Changes to a minibinder against a bacterial metal-binding protein

Target, a bacterial metal-binding protein: MIHHKHLTDIELKKLLKNKQIQYAGWLKGKIFGHLKCPSGKKNMSRKTRVFFKSIEEAESLGFRPCAKCMKEAYKTWKTIRNEQK

Starting binder: SLRRAIRYYMRLFRRLFEKKVNSPNFDFDDLIAELVKIMPDEGKEPLSDEQGDYFAFALQDIVDENEDKSPKEIFEIIMEQMEEKMKKEFPNQ

Predicted starting complex, target first:
């Protein structure tokens, strides 16, 4: 997990170009989504945004998929969560 | 209805705000994170999961756009703007 606030603009562009990050997360809300998600683009600042290389990384750190931009992944997460209640 | 659902979560957020606004460690980011944490477990949740996530994202957006303002001013902006923001995002509901 990489914190946006610890990156320069050059470092971020390099990580994006090299596909070393593929998802963005909301640190305090524990929700992640696609990098180009309109909700993530509008609603996360450098201080609150984190990045992941994979869905597996995000979920292992306690993040769940965004219900708006990652609907199928969210449905899977919710089904598993409901089975564990 | 969408309007009733929006007003339910606005009342819930108001209660969280009023409980903590006078705390020396008050932080809107913590309030919004608490809301996100409890929304899936509200057994009477009127918003869909998609609408609930957008509601939380819209709150964070207003807070981030108004960092120069006092907590009470930001809260009033939230109360003024949230219903319209939700209706624009979900217009057929």
């Amino acid at each position: 997990m990489i914190h946006h606030k610890h990156l320069t603009d050059i470092e971020l562009k390099k990580l994006l170009k090299n596909k070393q990050i593929q998802y963005a997360g909301w640190l305090k809300g524990k929700i992640f989504g696609h990098l180009k998600c309109p909700s993530g683009k509008k609603n996360m600042s450098r201080k609150t945004r984190v990045f992941f290389k994979s869905i597996e990384e995000a979920e292992s750190l306690g993040f769940r998929p965004c219900a708006k931009c990652m609907k199928e992944a969210y449905k899977t997460w919710k089904t598993i969560r409901n089975e564990q209640k | 209805s969408l309007r009733r659902a929006i007003r339910y979560y606005m009342r819930l957020f108001r209660r969280l705000f009023e409980k903590k606004v006078n705390s020396p460690n008050f932080d809107f980011d913590d309030l919004i994170a608490e809301l996100v944490k409890i929304m899936p477990d509200e057994g009477k949740e009127p918003l869909s999961d998609e609408q609930g996530d957008y509601f939380a994202f819209a709150l964070q957006d207003i807070v981030d756009e108004n960092e120069d303002k006092s907590p009470k001013e930001i809260f009033e902006i939230i109360m003024e703007q949230m219903e319209e923001k939700m209706k624009k995002e979900f217009p057929n509901q």

Every structure and binding outcome here was computed, and none was measured.

1. Changing the binder's glutamine 60 to serine and glutamate 67 to tyrosine weakened predicted binding. Gln60, in helix 3, had rested against the target's Trp26, and Glu67, in a loop, had formed a salt bridge with its Lys47. The variant could not be placed reliably, so either loss might have mattered. The starting design remained the running best.

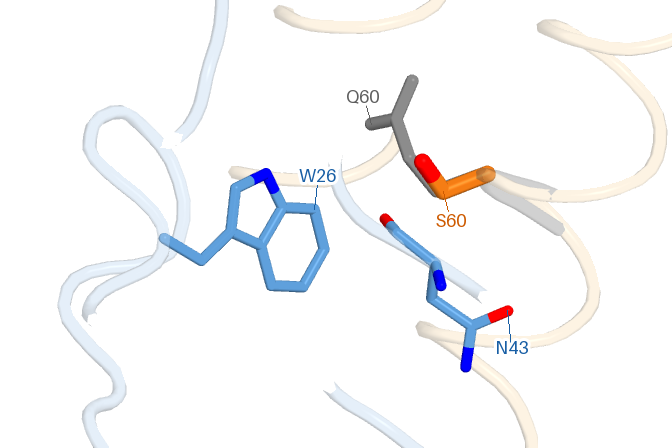
Glutamine 60 to serine near target Trp26 and Asn43, with the variant laid onto the earlier pose (old side chain gray, new orange, target residues blue). Dashes in these pictures mark polar contacts in a single prediction; the description keeps to bonds found in a majority of the models.

2. With alanine 58 to glutamine and glutamate 67 to tryptophan, the variant scored far below the running best. Binder Ala58, in helix 3, had only grazed the target's Asn43. The charge that paired with target Lys47 was again removed, a possible shared cause, but no dependable pose emerged to show it.

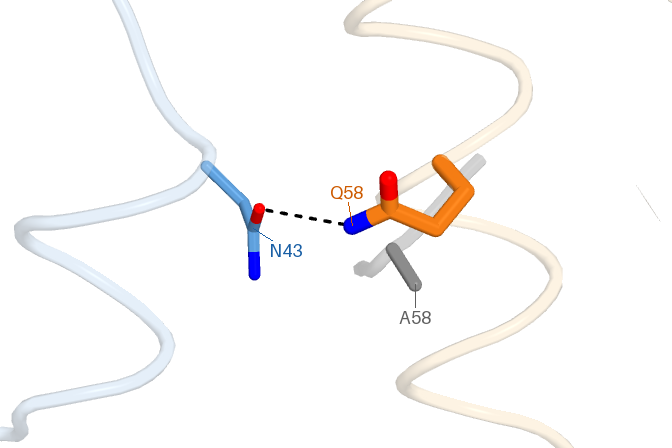
Alanine 58 to glutamine beside target Asn43.

3. Aspartate 29 to glutamate, together with glutamate 65 to alanine, strengthened predicted binding. In binder helix 2, Asp29 had lain against the target's Lys28. Glu29 kept that contact, hydrogen-bonded to target Trp26 and packed against both it and Thr48, probably because the extra methylene gave the acid more reach. Position 65, in helix 3, had no lasting target contact either way. A few contacts elsewhere were lost, but both changes were carried forward.

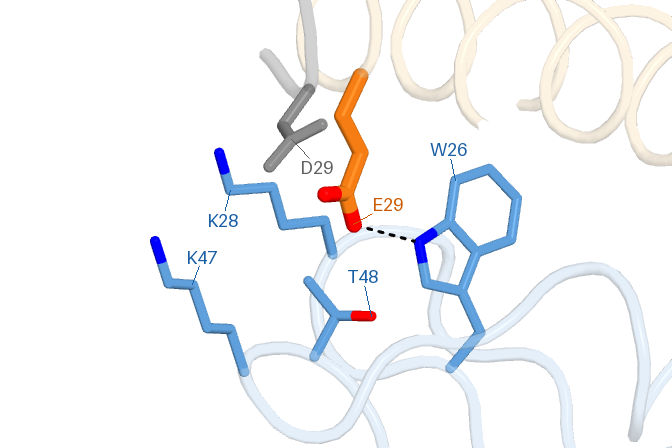
Aspartate 29 to glutamate among target Trp26, Lys28, Lys47 and Thr48.

4. Predicted binding fell sharply with isoleucine 32 to phenylalanine and aspartate 49 to leucine. Binder Ile32, in helix 2, had packed against the target's Trp26. Asp49, in helix 3, had hydrogen-bonded to target Tyr74 and paired with Lys78, neither of which a leucine side chain can do. The larger ring at 32 may also have been crowded, though the pose was too uncertain to tell.

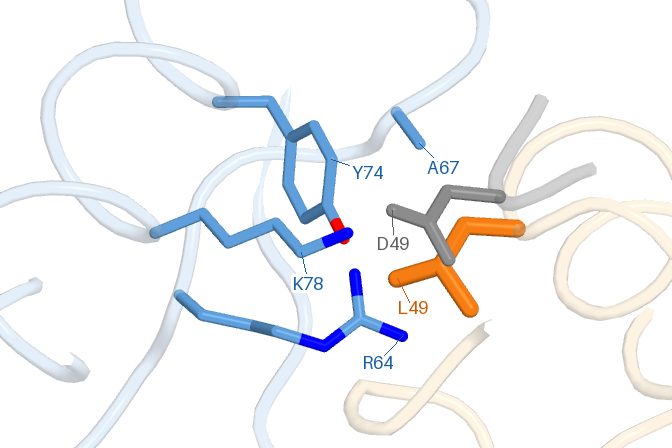
Aspartate 49 to leucine near target Arg64, Ala67, Tyr74 and Lys78.

5. Glutamine 60 to phenylalanine, made alone, scored above the running best and was kept. Binder Gln60 had by now only brushed the target's Asn43, whereas Phe60 packed against both Asn43 and Trp26. A nonpolar side chain likely suited the broad tryptophan ring better than an amide did, even though binder Phe57 lost its contact with target Cys66.

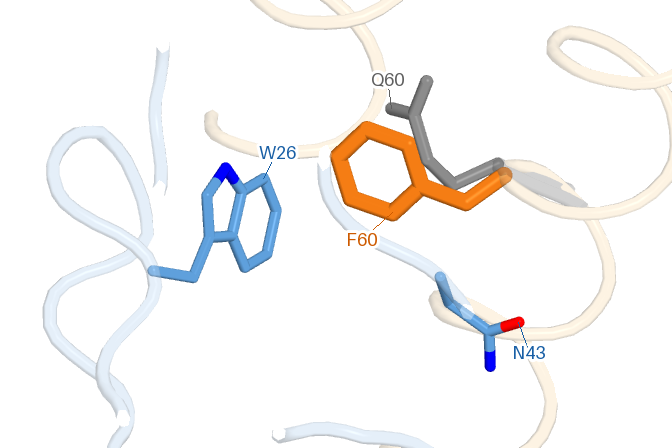
Glutamine 60 to phenylalanine beside target Trp26 and Asn43.

6. Proline 40 to aspartate and glutamate 50 to alanine gave stronger predicted binding. Binder Pro40, in helix 2, had scarcely reached the target's Arg81. Asp40 formed a salt bridge with target Arg64, packed against it and Trp77, and hydrogen-bonded to Arg81 through backbone. In helix 3, Ala50 still touched target Lys68 but gave up the salt bridges to Lys68 and Lys71. The new charge pair may have outweighed those losses, although neither change was tested alone. Both joined the running best.

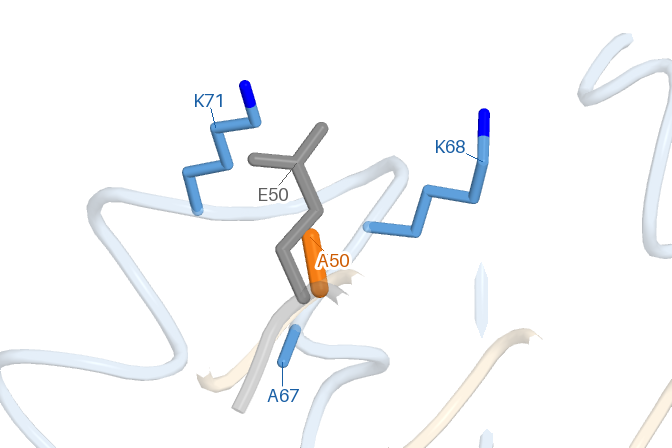
Glutamate 50 to alanine near target Ala67, Lys68 and Lys71.

7. The variant carrying aspartate 40 to histidine and aspartate 49 to glutamate scored below the running best. Binder His40 packed against the target's Arg64, Tyr74 and Trp77, but the salt bridge to Arg64 and the hydrogen bond to Arg81 were gone. Glu49 retained the contacts with target Tyr74 and Lys78, making the missing charge at 40 the likelier cause.

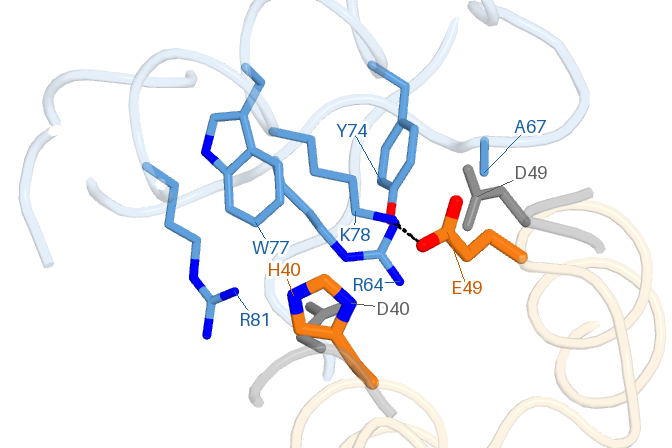
Aspartate 40 to histidine and aspartate 49 to glutamate among target Arg64, Tyr74, Trp77, Lys78 and Arg81.

8. Valine 36 to leucine and phenylalanine 60 to tyrosine left predicted binding much weaker. Binder Val36, in helix 2, had sat against the target's Trp26 and Ile31, while Phe60 lay against its Thr48 in the running best. Both replacements added bulk that may not have fitted, but there was no trustworthy pose to check.

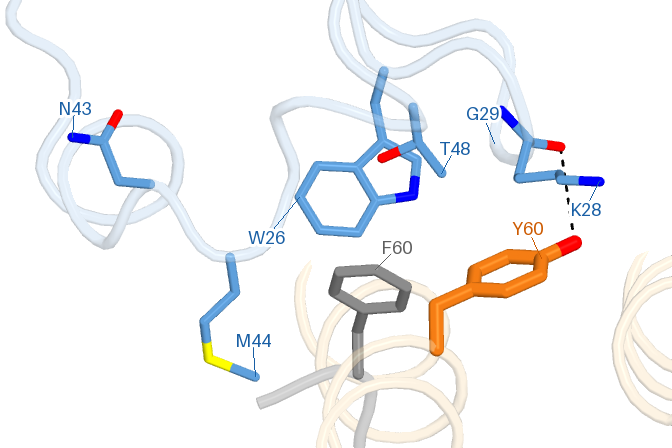
Phenylalanine 60 to tyrosine near target Trp26, Asn43, Met44 and Thr48.

9. Valine 21 to alanine with aspartate 64 to asparagine scored above the running best. Binder position 21, in a loop, made no stable target contact before or after. In helix 3, Asp64 had merely skimmed the target's Ser45, whereas Asn64 hydrogen-bonded to the backbone of target Asn43. An amide can donate a hydrogen bond as a carboxylate cannot, which may explain the gain. Binder Phe60 left target Thr48, and both changes were retained.

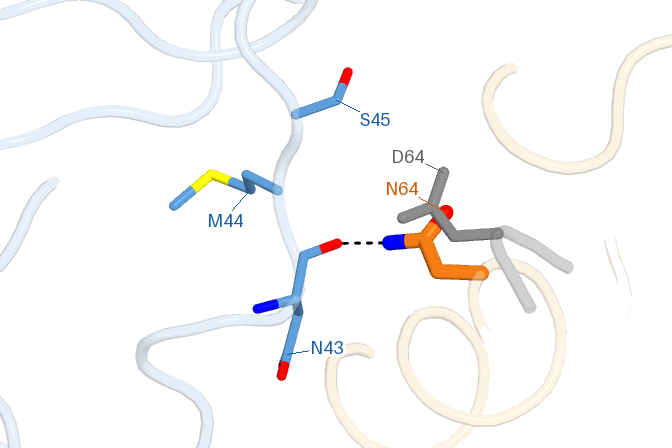
Aspartate 64 to asparagine beside target Asn43, Met44 and Ser45.

10. Aspartate 49 to glutamine and phenylalanine 60 to tyrosine put the variant far below the running best. Binder Gln49 packed against the target's Ala67 and Tyr74 but lacked the salt bridge to Lys78. Tyr60 lay against target Met44 and Thr48, away from Trp26, where Phe60 had been. Either the lost charge or the shifted ring could have been responsible.

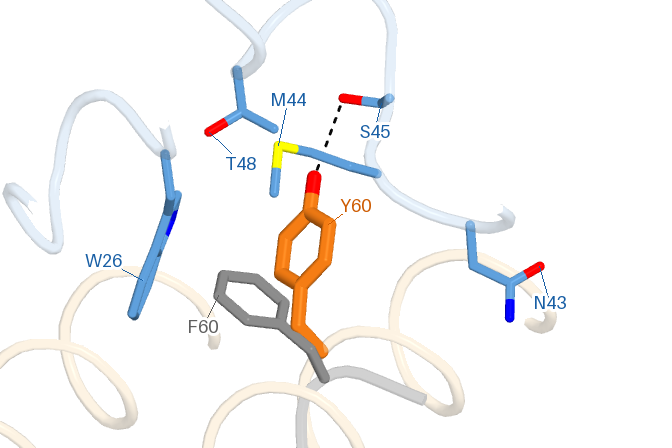
Phenylalanine 60 to tyrosine near target Trp26, Asn43, Met44 and Thr48.

11. The single change of aspartate 53 to serine greatly weakened predicted binding. From binder helix 3, Asp53 had formed a salt bridge with the target's Arg64, packed against Ala67 and hydrogen-bonded to that alanine's backbone. Ser53 made only glancing contact with target Cys66, Ala67 and Lys68, and binder Ala50 and Tyr54 came off Lys68. Serine seemed to lack the charge and reach to anchor this stretch.

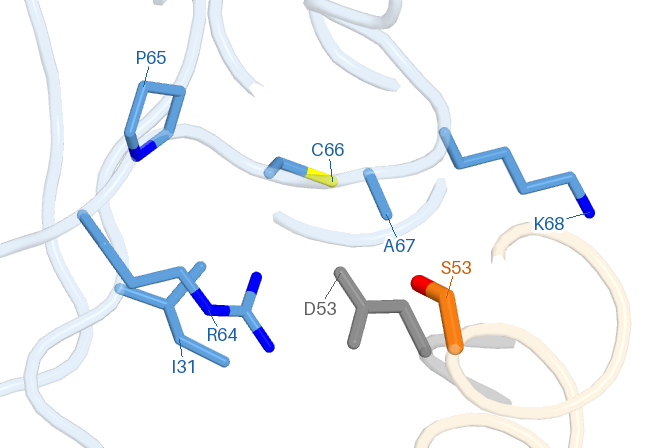
Aspartate 53 to serine near target Arg64, Cys66, Ala67 and Lys68.

12. Phenylalanine 60 to valine scored about level with the running best and was not adopted. Binder Val60 still packed against the target's Trp26, while neighboring contacts rearranged, with some gained and some lost. Nonpolar contact here apparently did not require an aromatic ring.

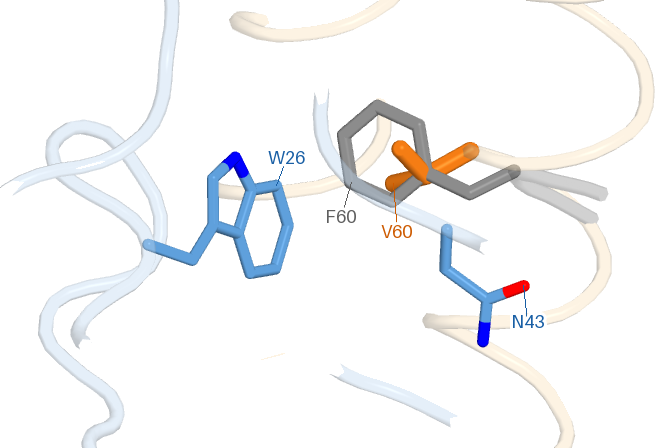
Phenylalanine 60 to valine beside target Trp26 and Asn43.

13. After alanine 50 to leucine and aspartate 53 to tryptophan, predicted binding was far weaker. Binder Ala50 had touched the target's Lys68, and Asp53 had held its Arg64 and Ala67. No reliable arrangement was found, but losing that acid fitted the serine result, and the added bulk may have compounded it.

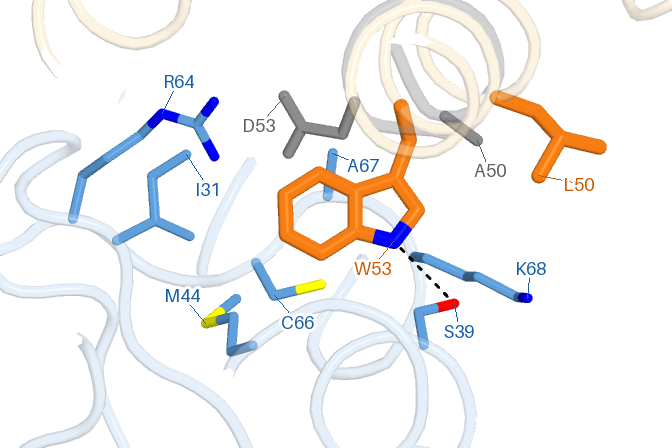
Aspartate 53 to tryptophan and alanine 50 to leucine near target Arg64, Cys66, Ala67 and Lys68.

14. Phenylalanine 57 to glutamate and glutamate 89 to lysine scored far below the running best. Binder Phe57, in helix 3, had packed against the target's Ile31 and made a backbone hydrogen bond to Asn43. Glu89, in helix 4, had paired with target Lys68. An acid beside isoleucine and a lysine facing lysine were both plausible penalties, though the variant's placement remained uncertain.

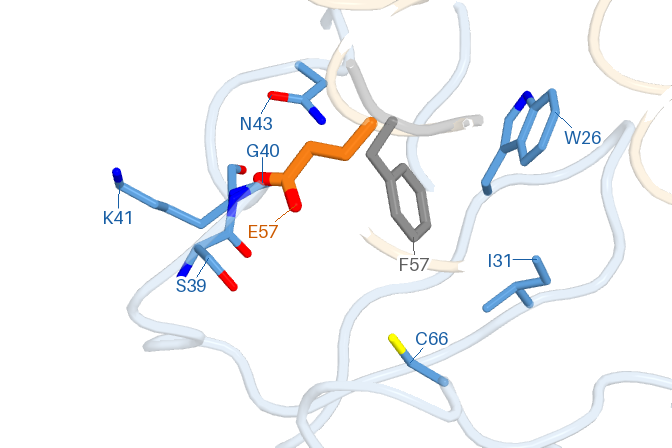
Phenylalanine 57 to glutamate near target Trp26, Ile31, Asn43 and Cys66, with the variant laid onto the earlier pose.

15. Predicted binding dropped with glutamate 29 to methionine and isoleucine 32 to valine. Binder Met29 hardly met the target's Trp26 and Lys28 and lacked the hydrogen bond Glu29 had made. Val32 stayed against target Trp26, though binder Val36 lost contact with it. Length without the acid seemed insufficient at 29, but the smaller residue at 32 may have contributed.

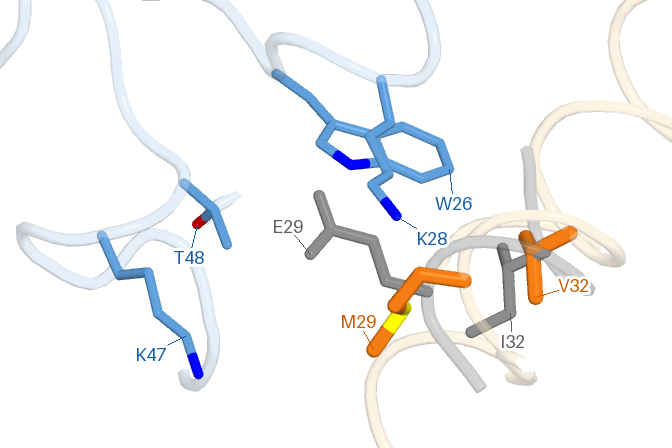
Glutamate 29 to methionine and isoleucine 32 to valine near target Trp26, Lys28 and Thr48.

16. A variant with glutamate 29 to asparagine and tyrosine 54 to glutamate scored below the running best. The shorter, neutral binder Asn29 only grazed the target's Trp26, Lys28 and Thr48. In helix 3, Glu54 traded tyrosine's packing against target Lys68 for a salt bridge, which apparently did not offset the lost contacts.

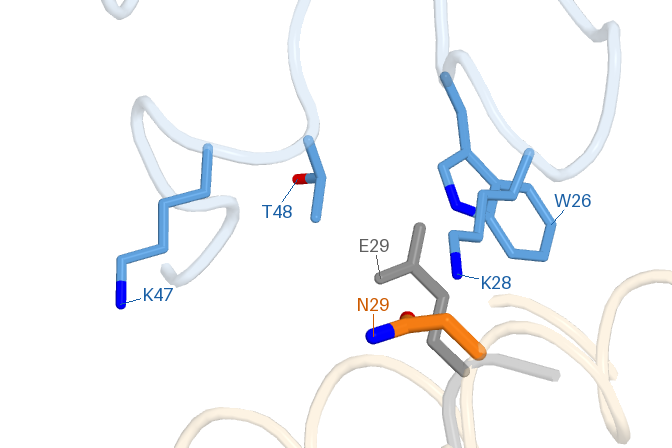
Glutamate 29 to asparagine near target Trp26, Lys28, Lys47 and Thr48.

The best design overall was variant 9, with a confidently modelled interface and far stronger predicted binding than the start. It carried Ala21, Glu29, Asp40, Ala50, Phe60, Asn64 and Ala65.

Final binder: SLRRAIRYYMRLFRRLFEKKANSPNFDFEDLIAELVKIMDDEGKEPLSDAQGDYFAFALFDIVNANEDKSPKEIFEIIMEQMEEKMKKEFPNQ

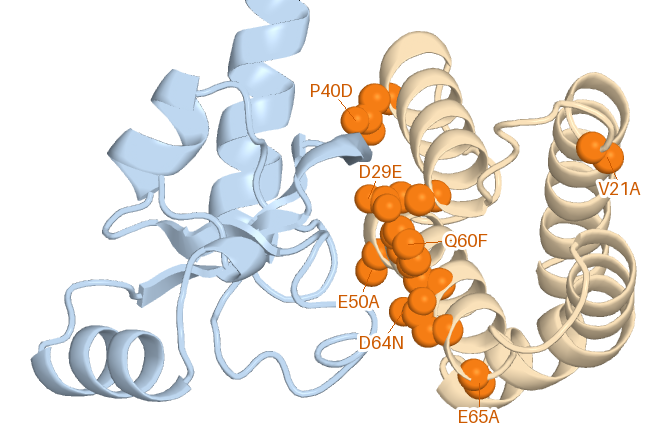
The final complex, with the target pale blue, the binder pale orange and side chains that differ from the start as orange spheres.

Against this target, the predictions favored acids facing its basic residues. The clearest case was binder Asp53, which held target Arg64 and the Ala67 backbone. Evidence from paired changes also supported binder Asp40 at target Arg64, an acid at binder 49 for target Lys78, and the longer acid Glu29 at target Trp26 and Lys28.

Around the target's Trp26 and Ile31, the predictions favored nonpolar packing, supplied by binder Ile32, Val36, Phe57 and either phenylalanine or valine at 60. Binder Asn64 offered a neutral hydrogen-bonding partner for the target's Asn43 backbone.

The predictions argued against removing the acid at binder 53. Less certainly, since these changes came in pairs, they disfavored neutral residues at binder 29, 40 and 49, larger ones at 32 and 36, tyrosine at 60, aromatics at 67, an acid at 57 and lysine at 89. Not every salt bridge appeared necessary, as those of binder Glu50 were lost in a variant whose predicted binding was stronger.